# Nanobody mutations at the surface of a tautomerase family protein

The target is a tautomerase family protein.

Target sequence: MRLGSHAPDAAWESQSDESEEEKVMPVAEIHVHEGRYDEPRLAKLGEAIQGALEAVLEVPPEDYFRIVHILPSHGFTHTPSFLGLTYSEDFILLKLTFIAGRPKEVRLALLKELNVRIVAATGVSPDDLAVLLHELPGENISFGQGLAQRAHISGGT

Starting nanobody sequence: EVQLVESGGGLVQPGGSLRLSCAASGFTLSDYSVSWVRQAPGKGLEWIGRITKKGNIILNPSLESLVTISRDNSKNTLYLQMNSLRAEDTATYYCARHRSDNPTSFKGIDYWGQGTTVTVSS

Backbone model:
Amino acid sequence: MRLGSHAPDAAWESQSDESEEEKVMPVAEIHVHEGRYDEPRLAKLGEAIQGALEAVLEVPPEDYFRIVHILPSHGFTHTPSFLGLTYSEDFILLKLTFIAGRPKEVRLALLKELNVRIVAATGVSPDDLAVLLHELPGENISFGQGLAQRAHISGGT
Amino acid sequence: EVQLVESGGGLVQPGGSLRLSCAASGFTLSDYSVSWVRQAPGKGLEWIGRITKKGNIILNPSLESLVTISRDNSKNTLYLQMNSLRAEDTATYYCARHRSDNPTSFKGIDYWGQGTTVTVSS
């Protein structure tokens, strides 16, 4: 079989104006130390995250969920260095959760874009941003009503 | 009928450069996100990069110093410029159109070109 996926008459005619079903739908959780980020700095951080998601994953600008965890020192502990990186009190742990299906290389491009944009927006060291990417099959997320609105996206059995 | 036709492949010496073309017909190229993807012999698909509907270019970070992507809307044609080629760049190169509702995954590709083969050999 060719790498192409569609019979000419079925694929083209059905795809143009129909419902847009598959969205990435990212949820961002931002962890920072108390006292390091005021409201303007947090706003710039959120805009940088959204900008990276729009640029690399083509997330619509109206699609966002962001949670900021401002943590006291007893609630957010990490090593001062790791793998040759040096961490400061401006350290950010960013967890992004989104629907699976992006190739490895796209996810690597996202990690790079997040760092470039966040450093430019906030002035933090490039070393101070750690990122966890969490992928879910569509059936593992409900946006409401007890329904998995994106269950058709799953690759799992 | 939607078609994507790659051209410009061939034999090139290590260190050389090559420009691949992807001529689109049956649709307007700038209405879709379109990727370059390659497959080395016996290997899986490797995403090279994408140009979005808005004209933004996203590249595989391991290749970003070696490739550039551009689009000529007047010719409905996408280009991949490759420089400093090495034997590991030997592959079949495809352009691939993404569905609007899934612009960033391989499962969201609804049309592939036939591919053009690049061989890097001394």

Every structure and every effect on binding described here is a computed prediction, not a measurement.

## Round 1: I58V

The binder mutation I58V, in CDR2, is predicted to boost binding. Isoleucine rests against the target's helical residues A55 and V56, while valine, one carbon smaller, keeps only the contact with V56. The binder shifts, and its T104 settles against target R102. A shorter hydrophobic side chain may let the nanobody sit more comfortably against the helix. This variant becomes the running best.

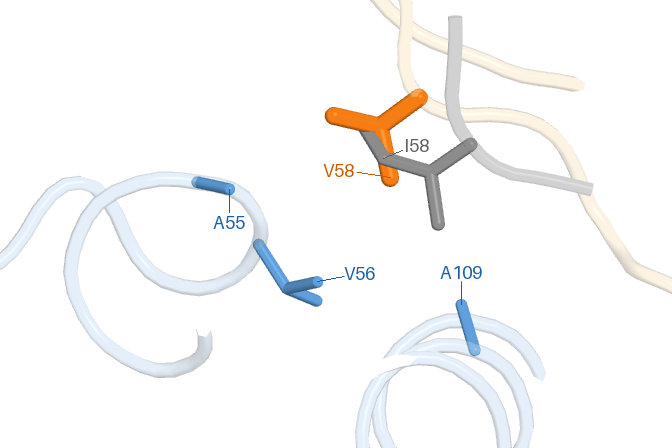
Binder mutation I58V, with the old side chain in gray, the new one in orange, and target A55, V56 and A109 in blue. Here and below, any dashes link polar atoms that lie close in one sampled model; the text goes by what most predictions agree on, which may be fewer bonds.

## Round 2: S105R

With S105R in CDR3, predicted affinity falls sharply. The serine lies against G101 in a target loop, whereas the arginine variant cannot be placed reliably on the target. Glycine has no side chain, so the serine probably sits close to the target's backbone, with little room for a long, charged replacement. Serine stays.

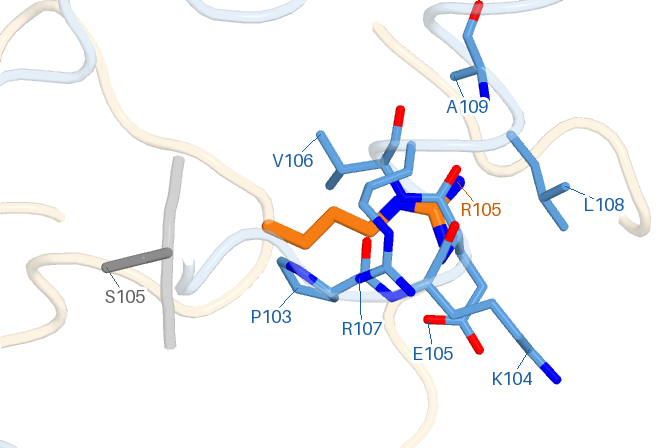
S105R, laid onto the earlier design's pose, beside target residues P103 through A109.

## Round 3: T104S

T104S, also in CDR3, is predicted to diminish binding. Threonine nestles among target L57, E58 and R102 and forms a hydrogen bond with R102. Serine still touches L57 and R102, but it loses E58 and bonds to the L57 backbone instead. Elsewhere, binder S105 gains a hydrogen bond to the backbone of target G101, and binder D101 leaves target E20.

Threonine's extra methyl group may both fill space and orient the hydroxyl, which the new hydrogen bonds apparently do not make up for. The running best keeps T104.

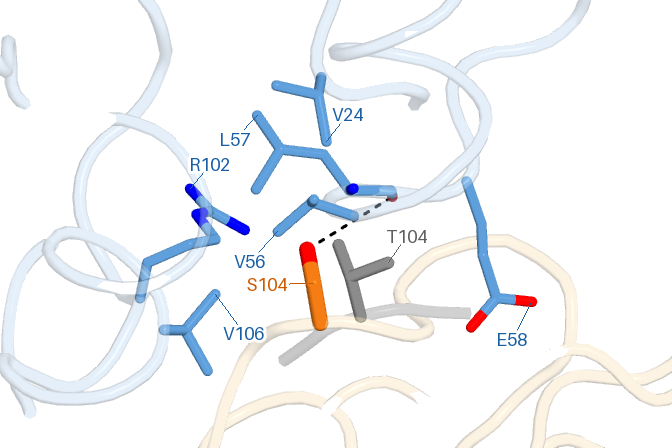
T104S among target V56, L57, E58 and R102.

## Round 4: R50N and G108R

Pairing R50N in CDR2 with G108R in CDR3 brings a large predicted loss. Binder R50 forms a salt bridge with target E58 and a hydrogen bond to the backbone of target V56, while binder G108 has no consistent partner. The double mutant has no dependable bound structure.

Asparagine has neither the charge nor the reach of arginine, so losing the salt bridge is a plausible cause. Replacing a flexible glycine could also distort CDR3, and the two effects cannot be separated. Neither mutation is kept.

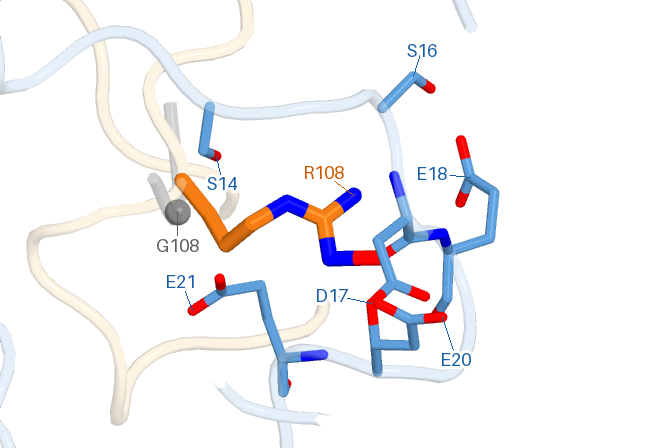
G108R near target D17, E18, E20 and E21.

## Round 5: D101E and N102R

The CDR3 double mutant D101E with N102R is far less likely to bind, by the model. In the running best, binder D101 lies against target E20, and binder N102 hydrogen-bonds to target E22 and R102. After the change, the binder's position is uncertain.

Asparagine's compact amide can both donate and accept hydrogen bonds. An arginine might suit the nearby glutamates, but it is much longer and could repel the target's own R102. The lengthened acid at binder position 101 may also contribute. Both mutations are dropped.

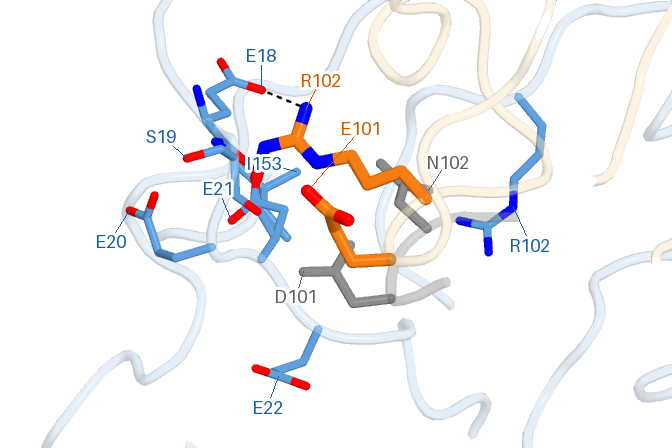
D101E and N102R with target E20, E21, E22 and R102.

## Round 6: T52K

Predicted affinity decreases steeply with T52K in CDR2. Threonine sits against target E58, and the lysine variant yields no trustworthy complex. A positive charge beside a glutamate looks attractive, but target E58 already pairs with binder R50. A long lysine may crowd that arrangement. The running best is unchanged.

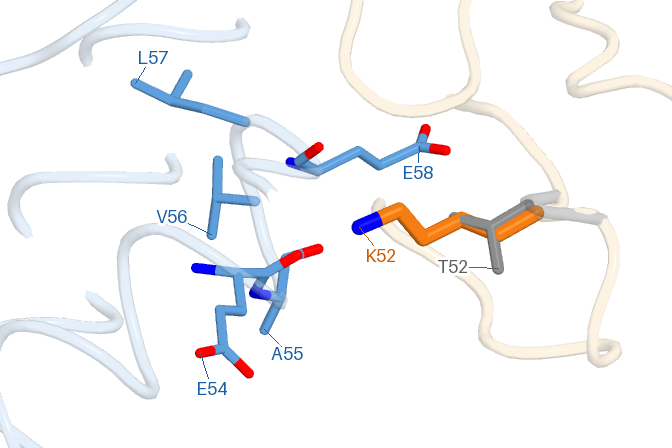
T52K, superimposed on the earlier design's pose, next to target residues E54 through E58.

## Round 7: Y111F

Y111F, at the end of CDR3, leaves predicted affinity about the same. Tyrosine has no lasting contact with the target. Phenylalanine meets target S5, while binder D101 loses its contact with target E20. The tyrosine hydroxyl seems to matter little here, and the mutation is not carried forward.

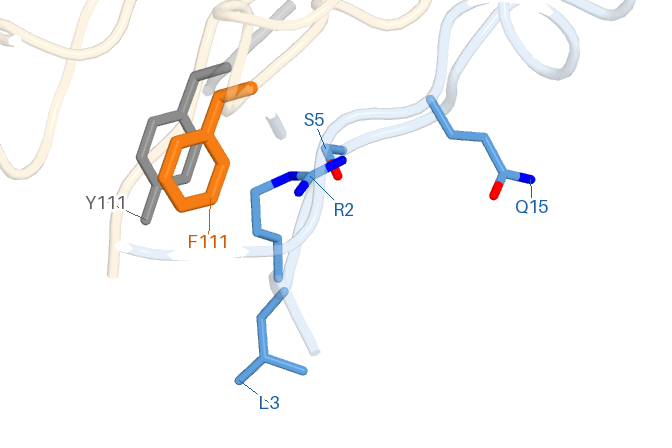
Y111F with target R2, L3, S5 and Q15.

## Round 8: S105Y

S105Y in CDR3 is predicted to diminish binding greatly. Serine's close approach to target G101 gives way to a complex too uncertain to interpret. Tyrosine retains a hydroxyl and carries no charge, yet it fares much as arginine does, which points to bulk as the shared problem. Serine remains in place.

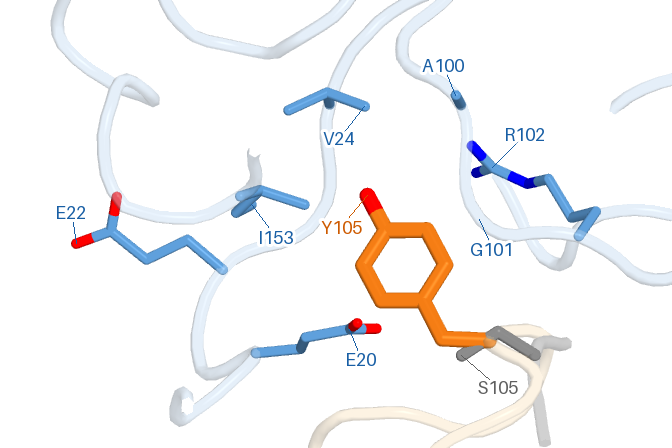
S105Y near target E22, A100, G101 and R102.

## Round 9: I109V

The CDR3 mutation I109V makes no appreciable difference to predicted binding. Isoleucine has no regular target partner, and valine only grazes target W12. Binder T104 also stops resting against target R102, with no evident cost, so that contact alone is unlikely to explain round 1. The running best retains I109.

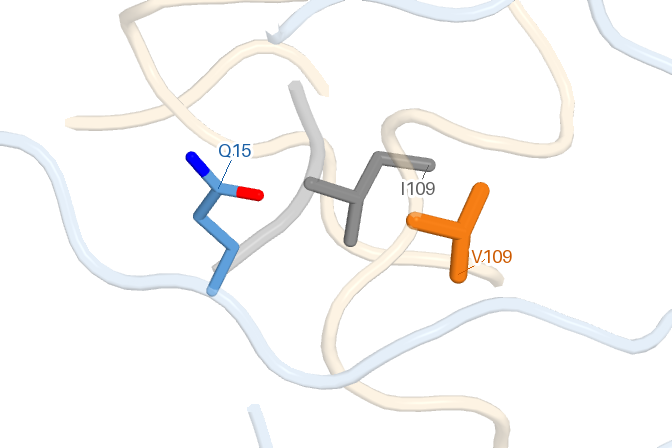
I109V shown with target Q15.

## Round 10: T52L and S105D

Predicted affinity falls a long way when T52L in CDR2 is combined with S105D in CDR3. The original residues touch target E58 and G101, respectively, and the variant has no convincing placement.

Leucine puts a larger, wholly nonpolar group beside a glutamate, and aspartate brings a charge close to the target's backbone. Either could be responsible, since neither is tested alone. The pair is set aside.

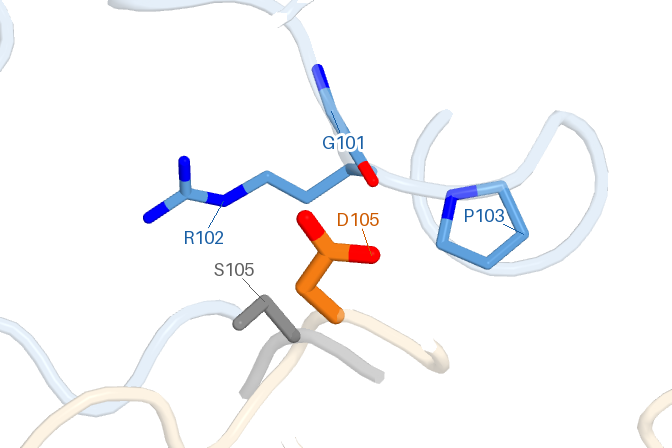
S105D beside target G101, R102 and P103.

## Round 11: S105W

A large predicted loss follows S105W in CDR3. Where serine fits against target G101, tryptophan leaves the binding geometry unresolved. Arginine, tyrosine and tryptophan differ in chemistry, but all are much larger than serine, so limited space is the simplest reading of the three results. The running best again keeps S105.

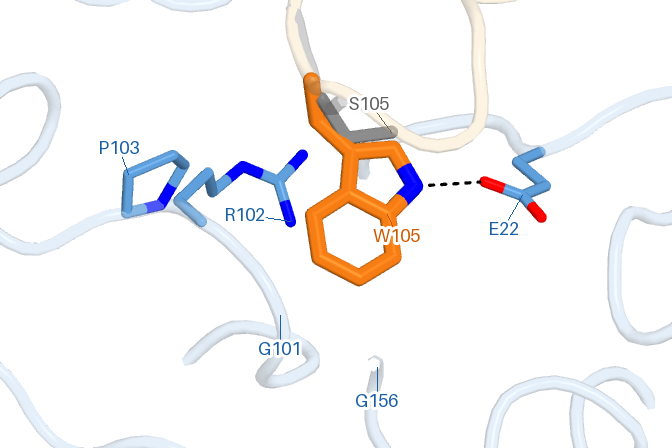
S105W with target E22, G101, R102 and P103.

## Round 12: K53Y

With K53Y in CDR2, predicted affinity increases. Lysine makes no sustained contact, and tyrosine only brushes target E58, so the local contacts explain little.

The binder does shift, bringing its framework against the target's N-terminal region. Binder V37 meets target W12, binder L45 meets target A10, and the backbone of binder G44 hydrogen-bonds to target E13. Binder E46 moves away from the like-charged target E105, and binder D101 leaves target E20. The benefit may come from this overall repositioning. K53Y joins I58V in the running best.

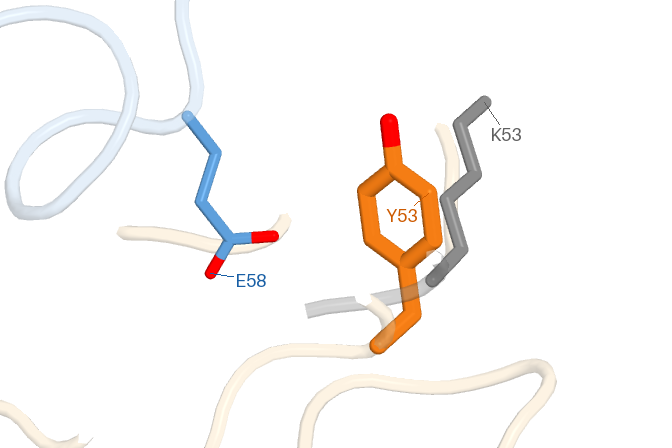
K53Y next to target E58.

## Round 13: N102G

N102G in CDR3 makes the nanobody much less likely to bind, according to the model. In the running best, the asparagine now leans on target E22, and with glycine no reliable bound arrangement emerges. Glycine removes the contacting side chain and loosens the backbone, either of which could unsettle the loop. The mutation is discarded.

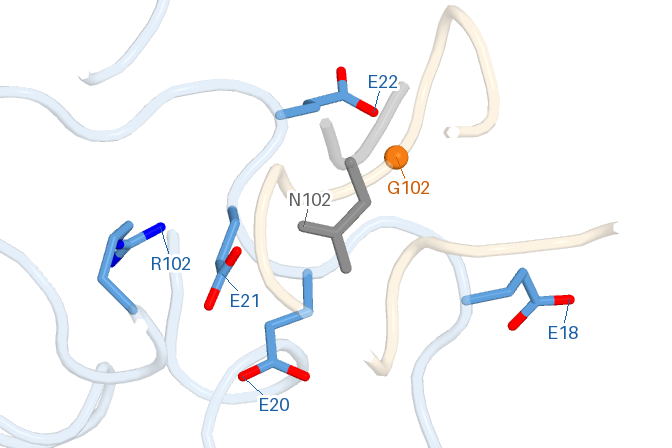
N102G near target E20, E21, E22 and R102.

## Round 14: N102D

Predicted affinity decreases markedly with N102D. Asparagine touches target E22, but the aspartate variant cannot be positioned with confidence. Aspartate is nearly the same size, yet it trades a hydrogen-bond donor for a negative charge beside an acidic stretch. Together with the glycine result, and consistent with the paired arginine in round 5, this suggests a preference for a neutral amide. Binder N102 stays.

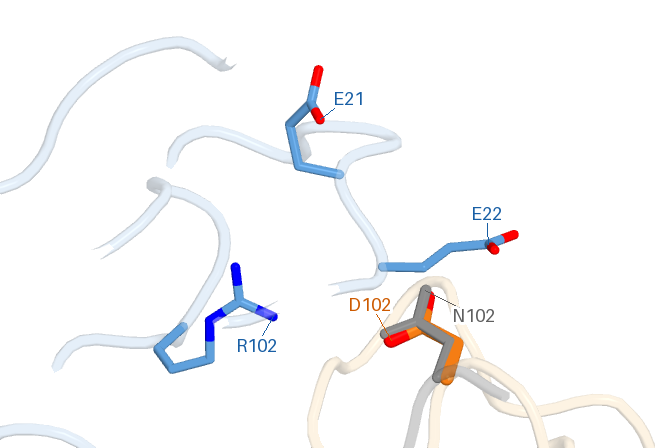
N102D, placed on the earlier design's pose, with target E21, E22 and R102.

## Round 15: Y53H

Y53H in CDR2 gives a predicted loss. Histidine, like tyrosine, makes only glancing contact with target E58, so that contact does not explain the difference.

The binder moves, and the framework contacts of its V37, G44 and L45 from round 12 disappear. Binder E46 returns to the vicinity of target E105, and binder S105 gains contact with target G101. Tyrosine may support a favorable orientation indirectly, in a way that histidine and lysine do not. The running best keeps Y53.

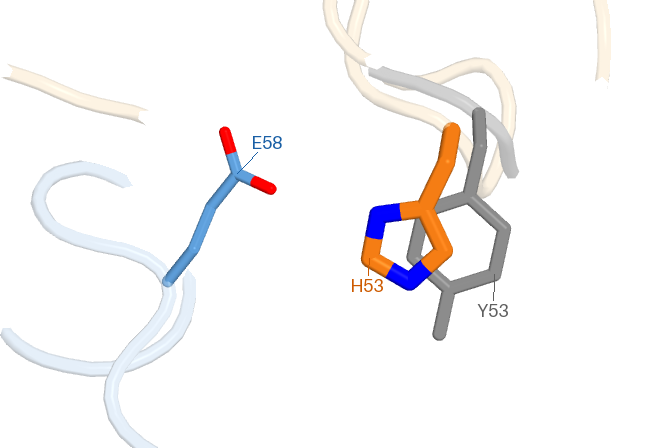
Y53H and target E58, with the old binder laid onto the new pose.

## Round 16: S100K and D101G

Predicted affinity rises with S100K and D101G together in CDR3. Beforehand, binder S100 has no stable partner, and binder D101 sits near the like-charged target E22. Afterward, the lysine lightly touches target E21, and the glycine skims target E21 and E22. Removing an acid and adding a base plausibly suits this negative loop, though neither mutation can be credited alone.

The binder shifts again, and its W47 backbone gains a hydrogen bond to target E105. Binder V37 leaves target W12, and binder G44 and L45 lose backbone hydrogen bonds to target E13 and A11. Binder E46 also comes back against target E105 despite their like charges, so the framework arrangement of round 12 appears dispensable. Both mutations are carried forward.

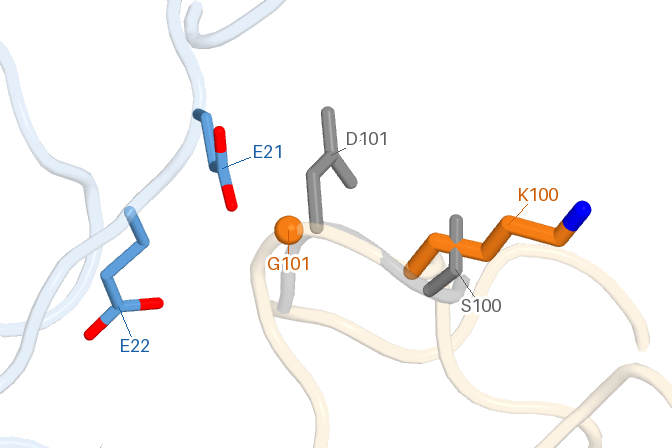
S100K and D101G beside target E21 and E22.

## The final design

The best design overall carries I58V, K53Y, S100K and D101G. It is predicted to bind far better than the starting nanobody, and its interface is modelled with moderate confidence.

Final sequence: EVQLVESGGGLVQPGGSLRLSCAASGFTLSDYSVSWVRQAPGKGLEWIGRITYKGNIVLNPSLESLVTISRDNSKNTLYLQMNSLRAEDTATYYCARHRKGNPTSFKGIDYWGQGTTVTVSS

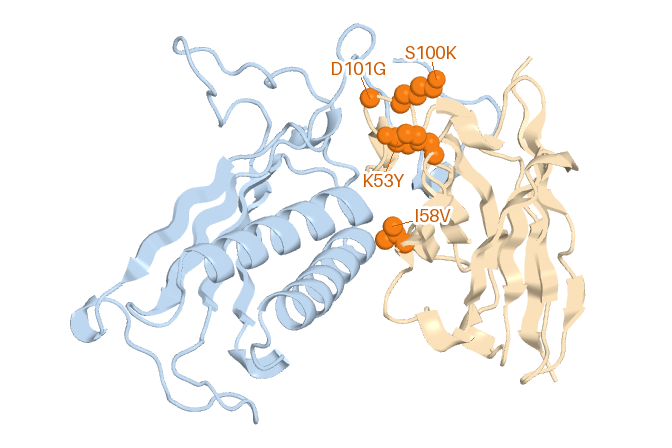
The whole final complex, with the target in pale blue, the binder in pale orange, and side chains that differ from the start as orange spheres.

## What this target wants from a binder

The predictions favor a binder that surrounds target E58, with a salt bridge from R50, a hydrogen bond from S33, and close contact from T52 and P103. Nearby, binder position 58 does better with valine than isoleucine against target V56. Binder position 53 does better with tyrosine than lysine or histidine, for reasons the local contacts leave unclear.

In CDR3, the predictions favor compact polar residues: asparagine at 102 near the acidic loop, threonine at 104 against target L57 and R102, and serine at 105 against target G101. They also favor lysine and glycine, as a pair, at binder positions 100 and 101, facing target E21 and E22. Conservative changes at binder positions 109 and 111 make little difference.

The final model also sets binder W47, N60, P61 and E64 along the target helix from E105 to K112, binder F106 against target P103, and binder R99 in a salt bridge with target D17. No mutation tests these contacts.

The predictions argue against bulk at binder position 105, glycine or aspartate at 102, serine at 104 and lysine at 52. Replacing binder R50 also looks risky, although that evidence comes from a double mutant.